Researcher: The surface this nanobody covers is mostly helical, with loops at its edges, and it mixes charged side chains with small hydrophobic patches. The target is a putative pterin-4-alpha-carbinolamine dehydratase.

Target sequence: MSGILAPEELTEALKRLPGWSGDGEGIERTAELPGFATAIAVVDRVAAIAEQLDHHPDIDIRWRTLTFRCSTHSAGGVTARDLDLAARIEEVLAGVS

Starting nanobody: EVQLVESGGGTVQPGGSLRLSCEVSGTSVSENIMGWDRQAPGKQRELVATITGERVRSYADSVKGRFAISRDKDKNTVYLEMNNLKPEDTAVYYCDVLELLLESGPIAFSWGQGTQVTVSS

Predicted structure:
Amino acid sequence: MSGILAPEELTEALKRLPGWSGDGEGIERTAELPGFATAIAVVDRVAAIAEQLDHHPDIDIRWRTLTFRCSTHSAGGVTARDLDLAARIEEVLAGVS
Amino acid sequence: EVQLVESGGGTVQPGGSLRLSCEVSGTSVSENIMGWDRQAPGKQRELVATITGERVRSYADSVKGRFAISRDKDKNTVYLEMNNLKPEDTAVYYCDVLELLLESGPIAFSWGQGTQVTVSS
Repeated sequence: MSGILAPEELTEALKRLPGWSGDGEGIERTAELPGFATAIAVVDRVAAIAEQLDHHPDIDIRWRTLTFRCSTHSAGGVTARDLDLAARIEEVLAGVS
Repeated sequence: EVQLVESGGGTVQPGGSLRLSCEVSGTSVSENIMGWDRQAPGKQRELVATITGERVRSYADSVKGRFAISRDKDKNTVYLEMNNLKPEDTAVYYCDVLELLLESGPIAFSWGQGTQVTVSS
């Protein structure tokens, strides 16, 4: 359970990550991109980041709509690593709009 | 130790402008989520603006279109540009940082001492 955010900590953190929602078991973000090719490009950029961090999201691809889900399974919940990954995903999404 | 020092507050008439600065030491303004909060007398602290990474900014509805958050990586400083100020913007403004620690453990929130902004005729 080490590193798992308390509910109040997660609430405050999610205020700083608008578009992200969830609870102590996982956080998620859904985004609709201009097209399928753009969606795949976003996935590729996120994949490179995830490899650098050695921390990976679940990714659901439905045509041009992406859902990212982040959790730290080794800790049994959401940790600061999930917040860091979420912030980086937001930077990627901002770069294609 | 992380320290945040706000400056630039003052008294201004409605419709006026102010620019707040937050000098940060002990951590990087570019590696963390930076924000501005405010607390008016008798009210709870309210998050008004955040900046993450290179391009991501968000604002409370009450200030959207009037406030702009930015940063200067070379000076390790965060700014809040406040335009078209209203009496309801009167508050102590705090710079904050959410440190994203890559090791397991709790996240770290730090706040500065605040700078007073007063909007009155």

Numbering runs sequentially along each chain, not by an antibody scheme. How does the binder sit?

Modeller: Every structure and outcome here is computed rather than measured, with each effect resting on how a prediction rates the interface. Binder Asp37 and Asp96 form salt bridges with target Arg16, CDR2 meets target Glu91, and CDR3 lies across target Leu5, Ala80 and Leu83.

Researcher: Each trial modifies the binder and is compared with the best design so far. What does Leu102→Pro in CDR3 do?

Modeller: It ties with the start in silico and is not kept. Leu102 only grazes target Asp84, and proline makes no stable contact, so there seems little to lose.

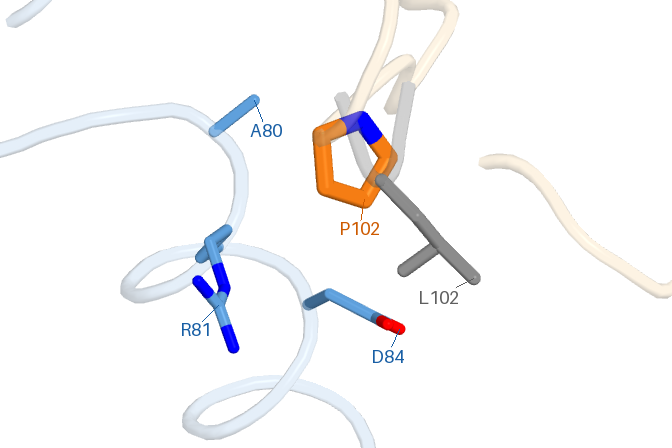
Leu102→Pro near target Ala80, Arg81 and Asp84, with the old side chain gray, the new one orange and target residues blue. These views use one predicted model apiece and draw its polar contacts as dashes; a bond that most other predictions lack is treated as absent in the text.

Researcher: And Leu100→Ile, in the same loop?

Modeller: It outperforms the start in silico and is carried forward. Isoleucine keeps leucine's contacts with target Leu83 and Asp84 and adds Ala80. Binder Leu102 gains target Ala80 and Arg81, and binder Pro106 gains Leu5, though Thr52 and Ile107 give up some packing. Branching nearer the backbone may reseat the loop.

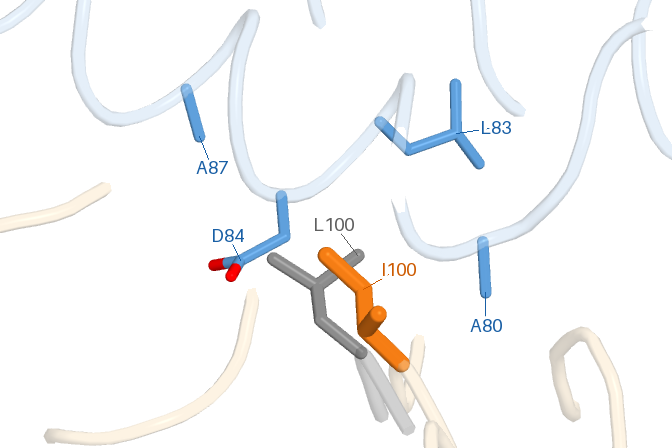
Leu100→Ile with target Ala80, Leu83, Asp84 and Ala87.

Researcher: How does Leu102→Phe fare?

Modeller: It underperforms in silico. Leu102 now rests against target Ala80, Arg81 and Asp84, while phenylalanine holds none of them steadily. The larger ring probably fits poorly there.

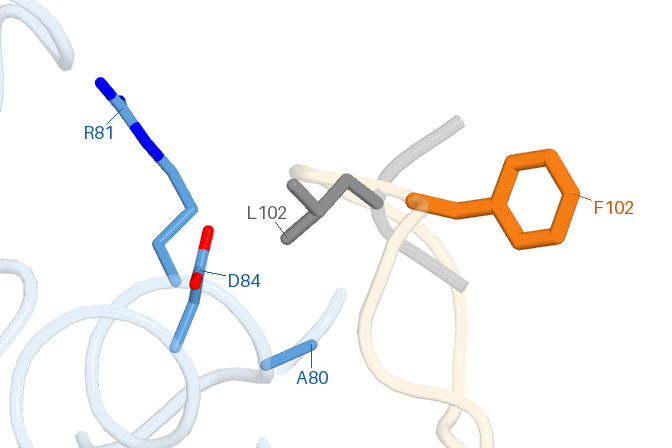
Leu102→Phe with target Ala80, Arg81 and Asp84.

Researcher: What about Glu54→Ala in CDR2?

Modeller: That replacement underperforms in silico. Alanine preserves the backbone hydrogen bond to target Glu91 and removes a negative charge close to it, which might be expected to help. The contacts do not explain the loss.

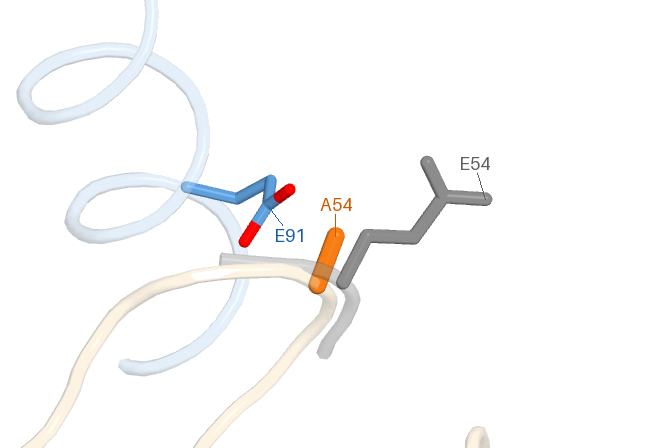
Glu54→Ala beside target Glu91.

Researcher: What follows from Ser58→Leu in CDR2 together with Leu98→Tyr in CDR3?

Modeller: The pair underperforms heavily in silico. Ser58 sits against target Pro18, and Leu98 against Ala13 and Arg16, but the variant cannot be placed reliably on the target. Added bulk could crowd either site, and neither replacement can be singled out.

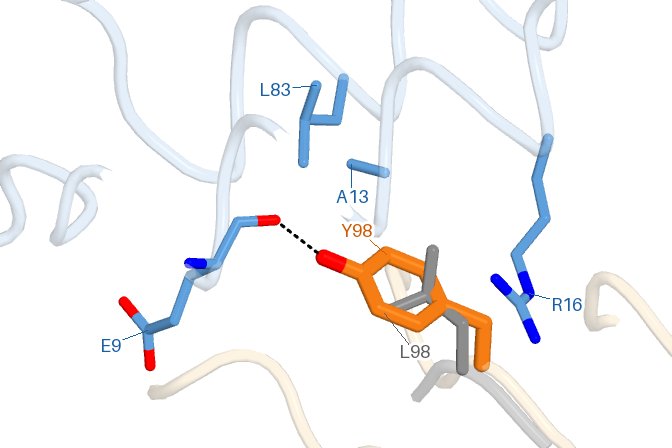
Leu98→Tyr with target Glu9, Ala13, Arg16 and Leu83.

Researcher: And Ile100→Val?

Modeller: Valine underperforms isoleucine in silico. It still touches target Leu83 and Asp84 but loses Ala80, and binder Pro106 leaves target Leu5. Being one carbon smaller, it may fill the site less well.

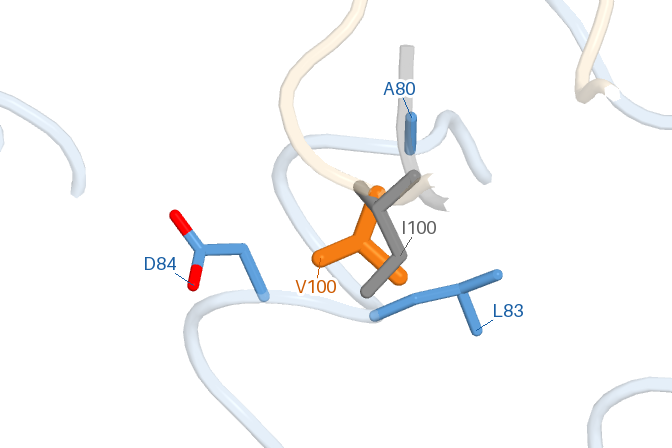
Ile100→Val with target Ala80, Leu83 and Asp84.

Researcher: What about combining Glu54→Lys with Phe109→Asn in CDR3?

Modeller: In silico, this underperforms by a wide margin. Its position on the target is uncertain, so new contacts cannot be read. Lysine could in principle suit target Glu91, while asparagine removes the ring lying against target Glu12 and Arg16. Their effects cannot be separated.

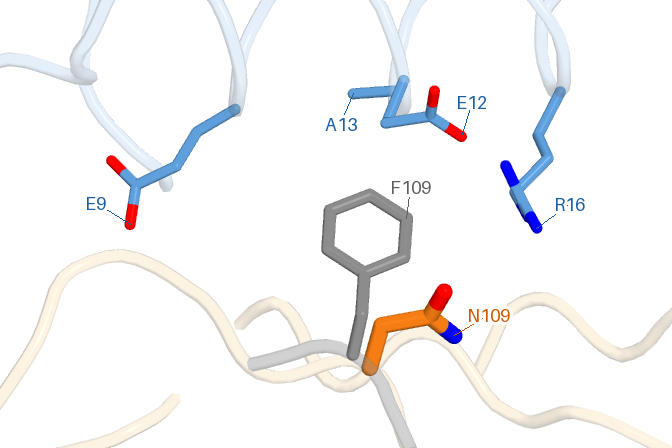
Phe109→Asn with target Glu9, Glu12, Ala13 and Arg16.

Researcher: How does CDR1 respond to Ile33→Pro?

Modeller: The design underperforms severely in silico. Isoleucine touches target Arg16 and Leu17, and proline only Arg16. New CDR2 contacts, including a hydrogen bond from binder Thr52 to the target Arg16 backbone, do not compensate. Proline may distort the binder's backbone here.

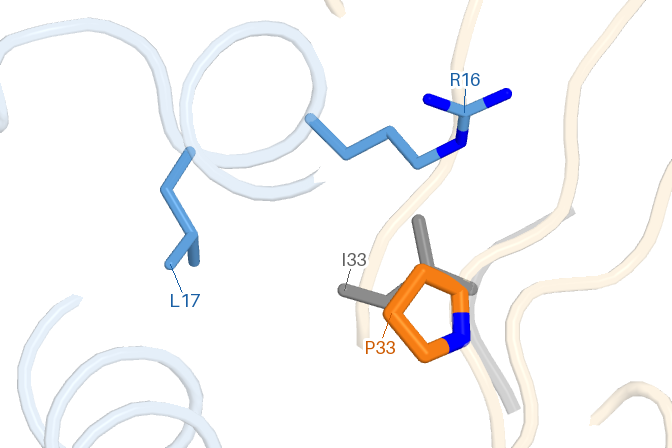
Ile33→Pro with target Arg16 and Leu17.

Researcher: And Ile107→Leu in CDR3?

Modeller: It underperforms sharply in silico. Leucine keeps target Leu5, Glu9 and Leu83 and even adds Ala80. However, binder Ile100 loses Ala80, and binder Leu102 loses both Ala80 and Arg81. The different branching seems to unsettle the neighbouring loop residues.

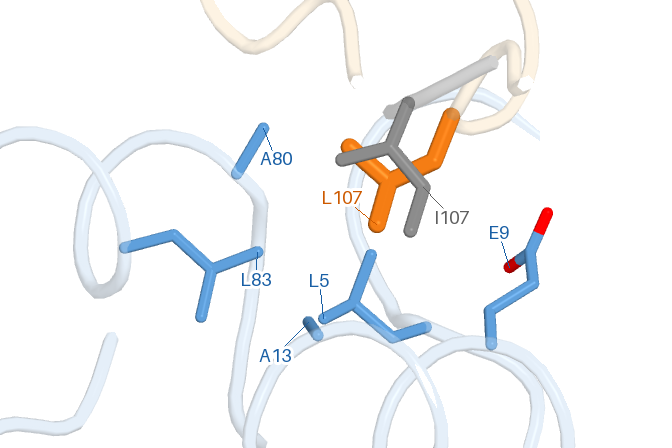
Ile107→Leu with target Leu5, Glu9, Ala13, Ala80 and Leu83.

Researcher: What does Ser58→Arg do?

Modeller: Arginine underperforms serine in silico. Both lie against target Pro18, so the long, charged side chain gains no partner. A small residue may suit this edge better, though the contacts say little about why.

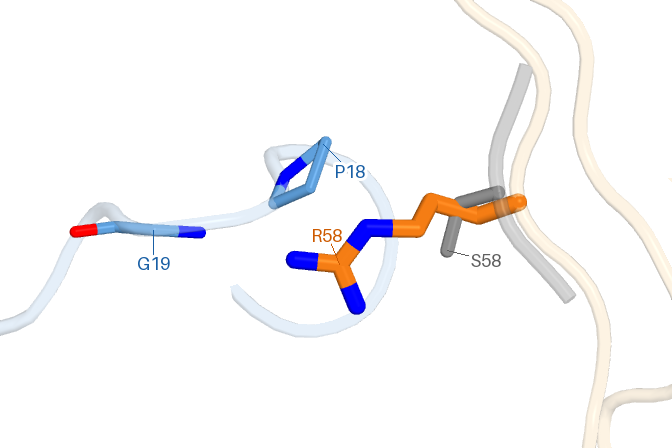
Ser58→Arg with target Pro18 and Gly19.

Researcher: What about Pro106→Ser in CDR3?

Modeller: It greatly outperforms the best design so far in silico and is kept alongside Ile100. Proline's packing on target Leu5 goes, and serine only brushes Ala80. But binder Gly105 forms a backbone-to-backbone hydrogen bond with target Ala80, binder Ile107 gains Ala80, and binder Phe109 gains Ala13, although Leu102 loses Ala80. Removing proline's constraint plausibly lets the loop settle closer.

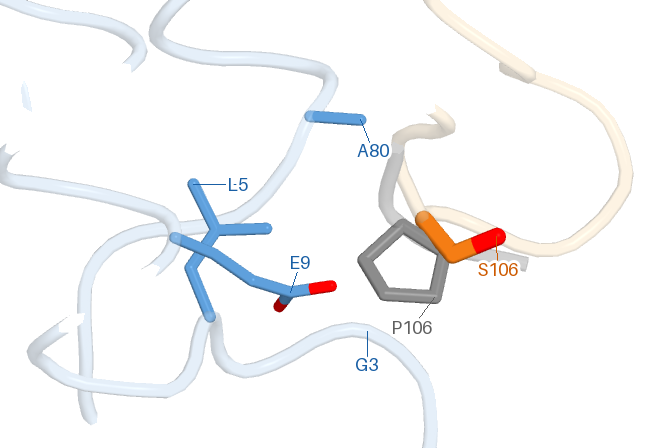
Pro106→Ser with target Gly3, Leu5, Glu9 and Ala80.

Researcher: And Val56→Thr in CDR2?

Modeller: It comes out level in silico and is not adopted. Valine packs against target Glu90, whereas the similarly shaped threonine hydrogen-bonds to Glu91, including through the backbone. The exchange appears roughly even.

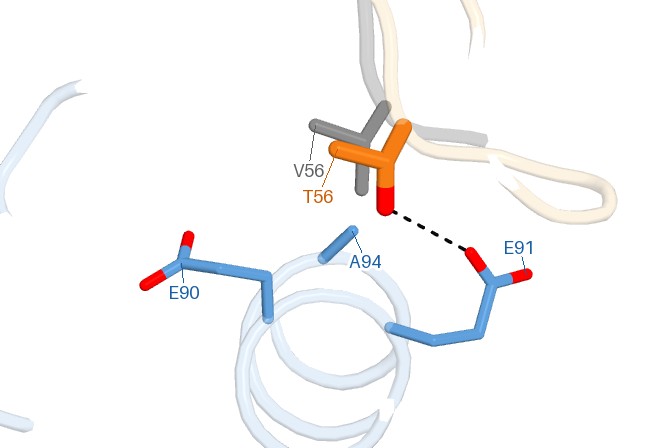
Val56→Thr with target Glu90, Glu91 and Ala94.

Researcher: How does Ile33→Arg compare?

Modeller: It underperforms by a large margin in silico. Packing against target Arg16 and Leu17 gives way to glancing contacts with Arg16, Leu83, Asp84 and Ala87. A positive charge beside target Arg16 is probably unwelcome.

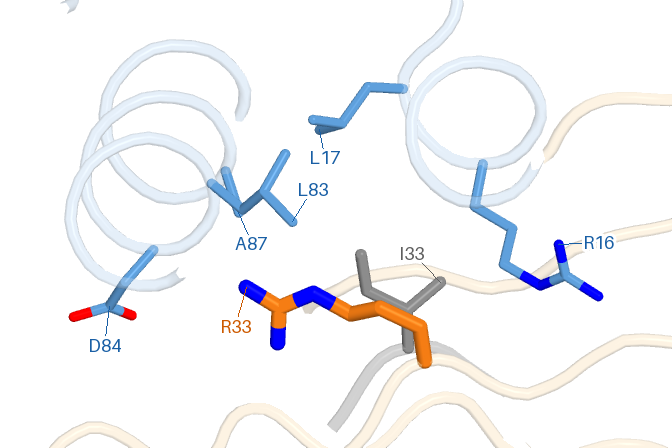
Ile33→Arg with target Arg16, Leu17, Leu83, Asp84 and Ala87.

Researcher: What happens with Gly53→Lys in CDR2 plus Ser106→Gly?

Modeller: Together they underperform markedly in silico. Gly53 hardly meets target Glu91, and lysine gains a salt bridge to target Asp84, but binder Glu54 and Arg55 lose their backbone hydrogen bonds to Glu91. Gly106, like serine, just skims target Ala80. A displaced CDR2 is plausible, although extra CDR3 flexibility could also contribute.

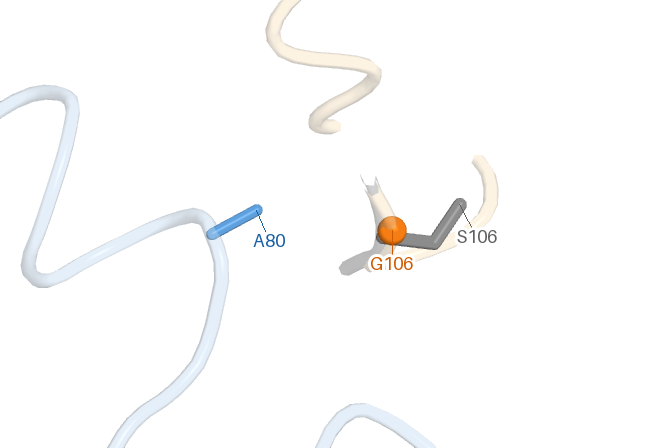
Ser106→Gly near target Ala80.

Researcher: And Ser28→Asp in CDR1?

Modeller: The result is essentially unchanged in silico, so serine stays. Neither side chain has a lasting target contact, which probably explains why the charge matters little.

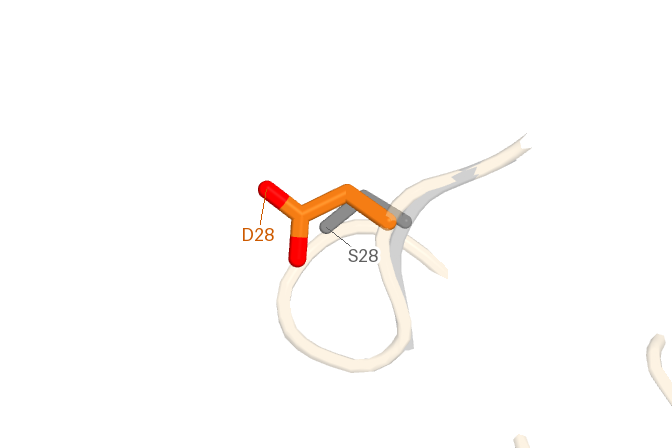
Ser28→Asp, with no target residue close enough to be drawn.

Researcher: What about Ile33→Tyr with Phe109→Tyr?

Modeller: The pair matches the best design so far in silico and is not retained. Tyr33 keeps target Arg16 and Leu17, adds Leu83 and Ala87, and hydrogen-bonds to the Leu83 backbone. Tyr109 trades packing on target Glu12, Ala13 and Arg16 for a hydrogen bond to Arg16. Binder Asp37 loses its salt bridge, and Ile100 and Ile107 shed some packing, so gains and losses may cancel.

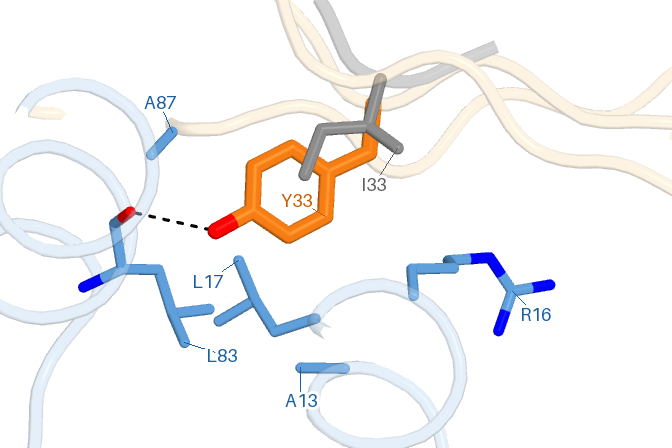
Ile33→Tyr with target Ala13, Arg16, Leu17, Leu83 and Ala87.

Researcher: And Leu98→Pro with Ser104→Lys, both in CDR3?

Modeller: This design underperforms substantially in silico. Proline loses leucine's hold on target Ala13 and Arg16, while Lys104, like serine, only skirts the target near Gly3. Binder Ile107 and Phe109 lose packing too. Proline may disrupt the base of the loop, but lysine's share is unknown.

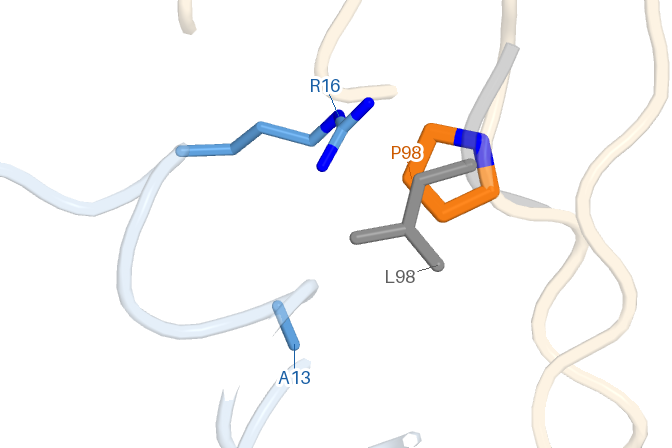
Leu98→Pro with target Ala13 and Arg16.

Researcher: What does Ile100→Leu do together with Leu101→Asn?

Modeller: The combination outperforms the best design so far in silico and is kept. Leu100 holds target Leu83 and Asp84 but releases Ala80, which binder Leu102 regains, and binder Ile33 loses target Leu17. Asn101, like the leucine before it, scarcely reaches Ala80. A polar residue may suit that position, or the preference at 100 may have shifted with Ser106 present. The trial cannot distinguish these explanations.

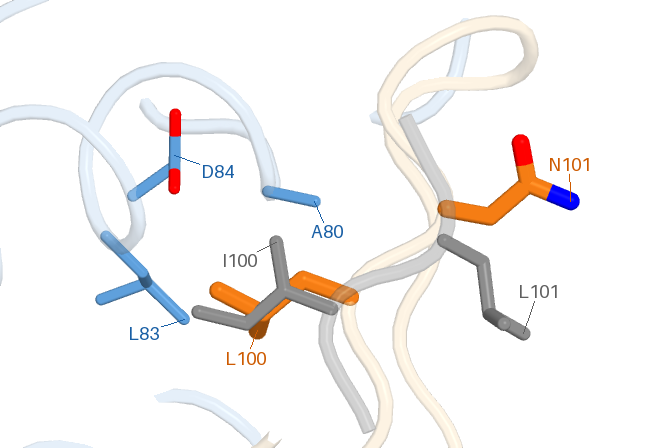
Ile100→Leu and Leu101→Asn with target Ala80, Leu83 and Asp84.

Researcher: Which design is best overall?

Modeller: That last one, which far outperforms the start in silico and has a confidently predicted interface. With position 100 back to leucine, it differs from the start only by Leu101→Asn and Pro106→Ser.

Final nanobody: EVQLVESGGGTVQPGGSLRLSCEVSGTSVSENIMGWDRQAPGKQRELVATITGERVRSYADSVKGRFAISRDKDKNTVYLEMNNLKPEDTAVYYCDVLELNLESGSIAFSWGQGTQVTVSS

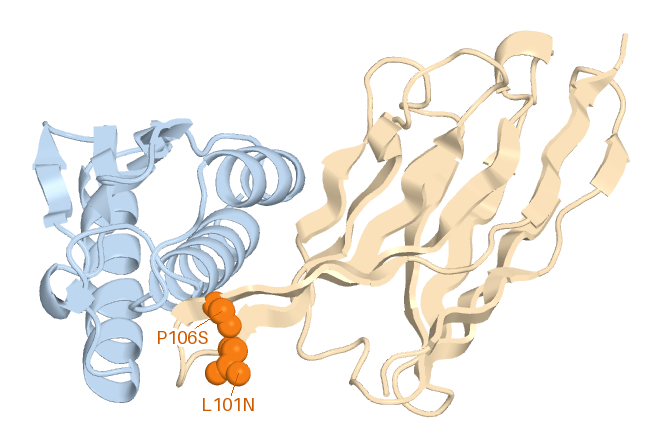
The whole final complex, with the target pale blue, the binder pale orange and side chains that differ from the start as orange spheres.

Researcher: What does this target want from a binder?

Modeller: The predictions favor surrounding target Arg16 with acidic partners, binder Asp37 and Asp96, and hydrophobic ones, Ile33, Leu47, Leu98 and Phe109. Tyrosines at 33 and 109 are tolerated as a pair. At target Glu91, they favor backbone hydrogen bonds from binder positions 54 and 55, plus the Arg55 salt bridge, with valine or threonine at 56.

Along target Ala80 to Asp84, they favor aliphatic side chains in CDR3: leucine or isoleucine at 100, depending on its neighbours, leucine at 102 and isoleucine at 107. Serine at 106 accompanies the backbone bond from binder Gly105 to target Ala80, and Asn101 is favored in combination with Leu100.

They argue against proline or arginine at binder position 33, alanine at 54, arginine at 58, valine at 100, phenylalanine at 102, proline at 106 and leucine at 107. More tentatively, they favor leaving Gly53 and Leu98 alone, since every paired replacement involving either greatly underperforms in silico.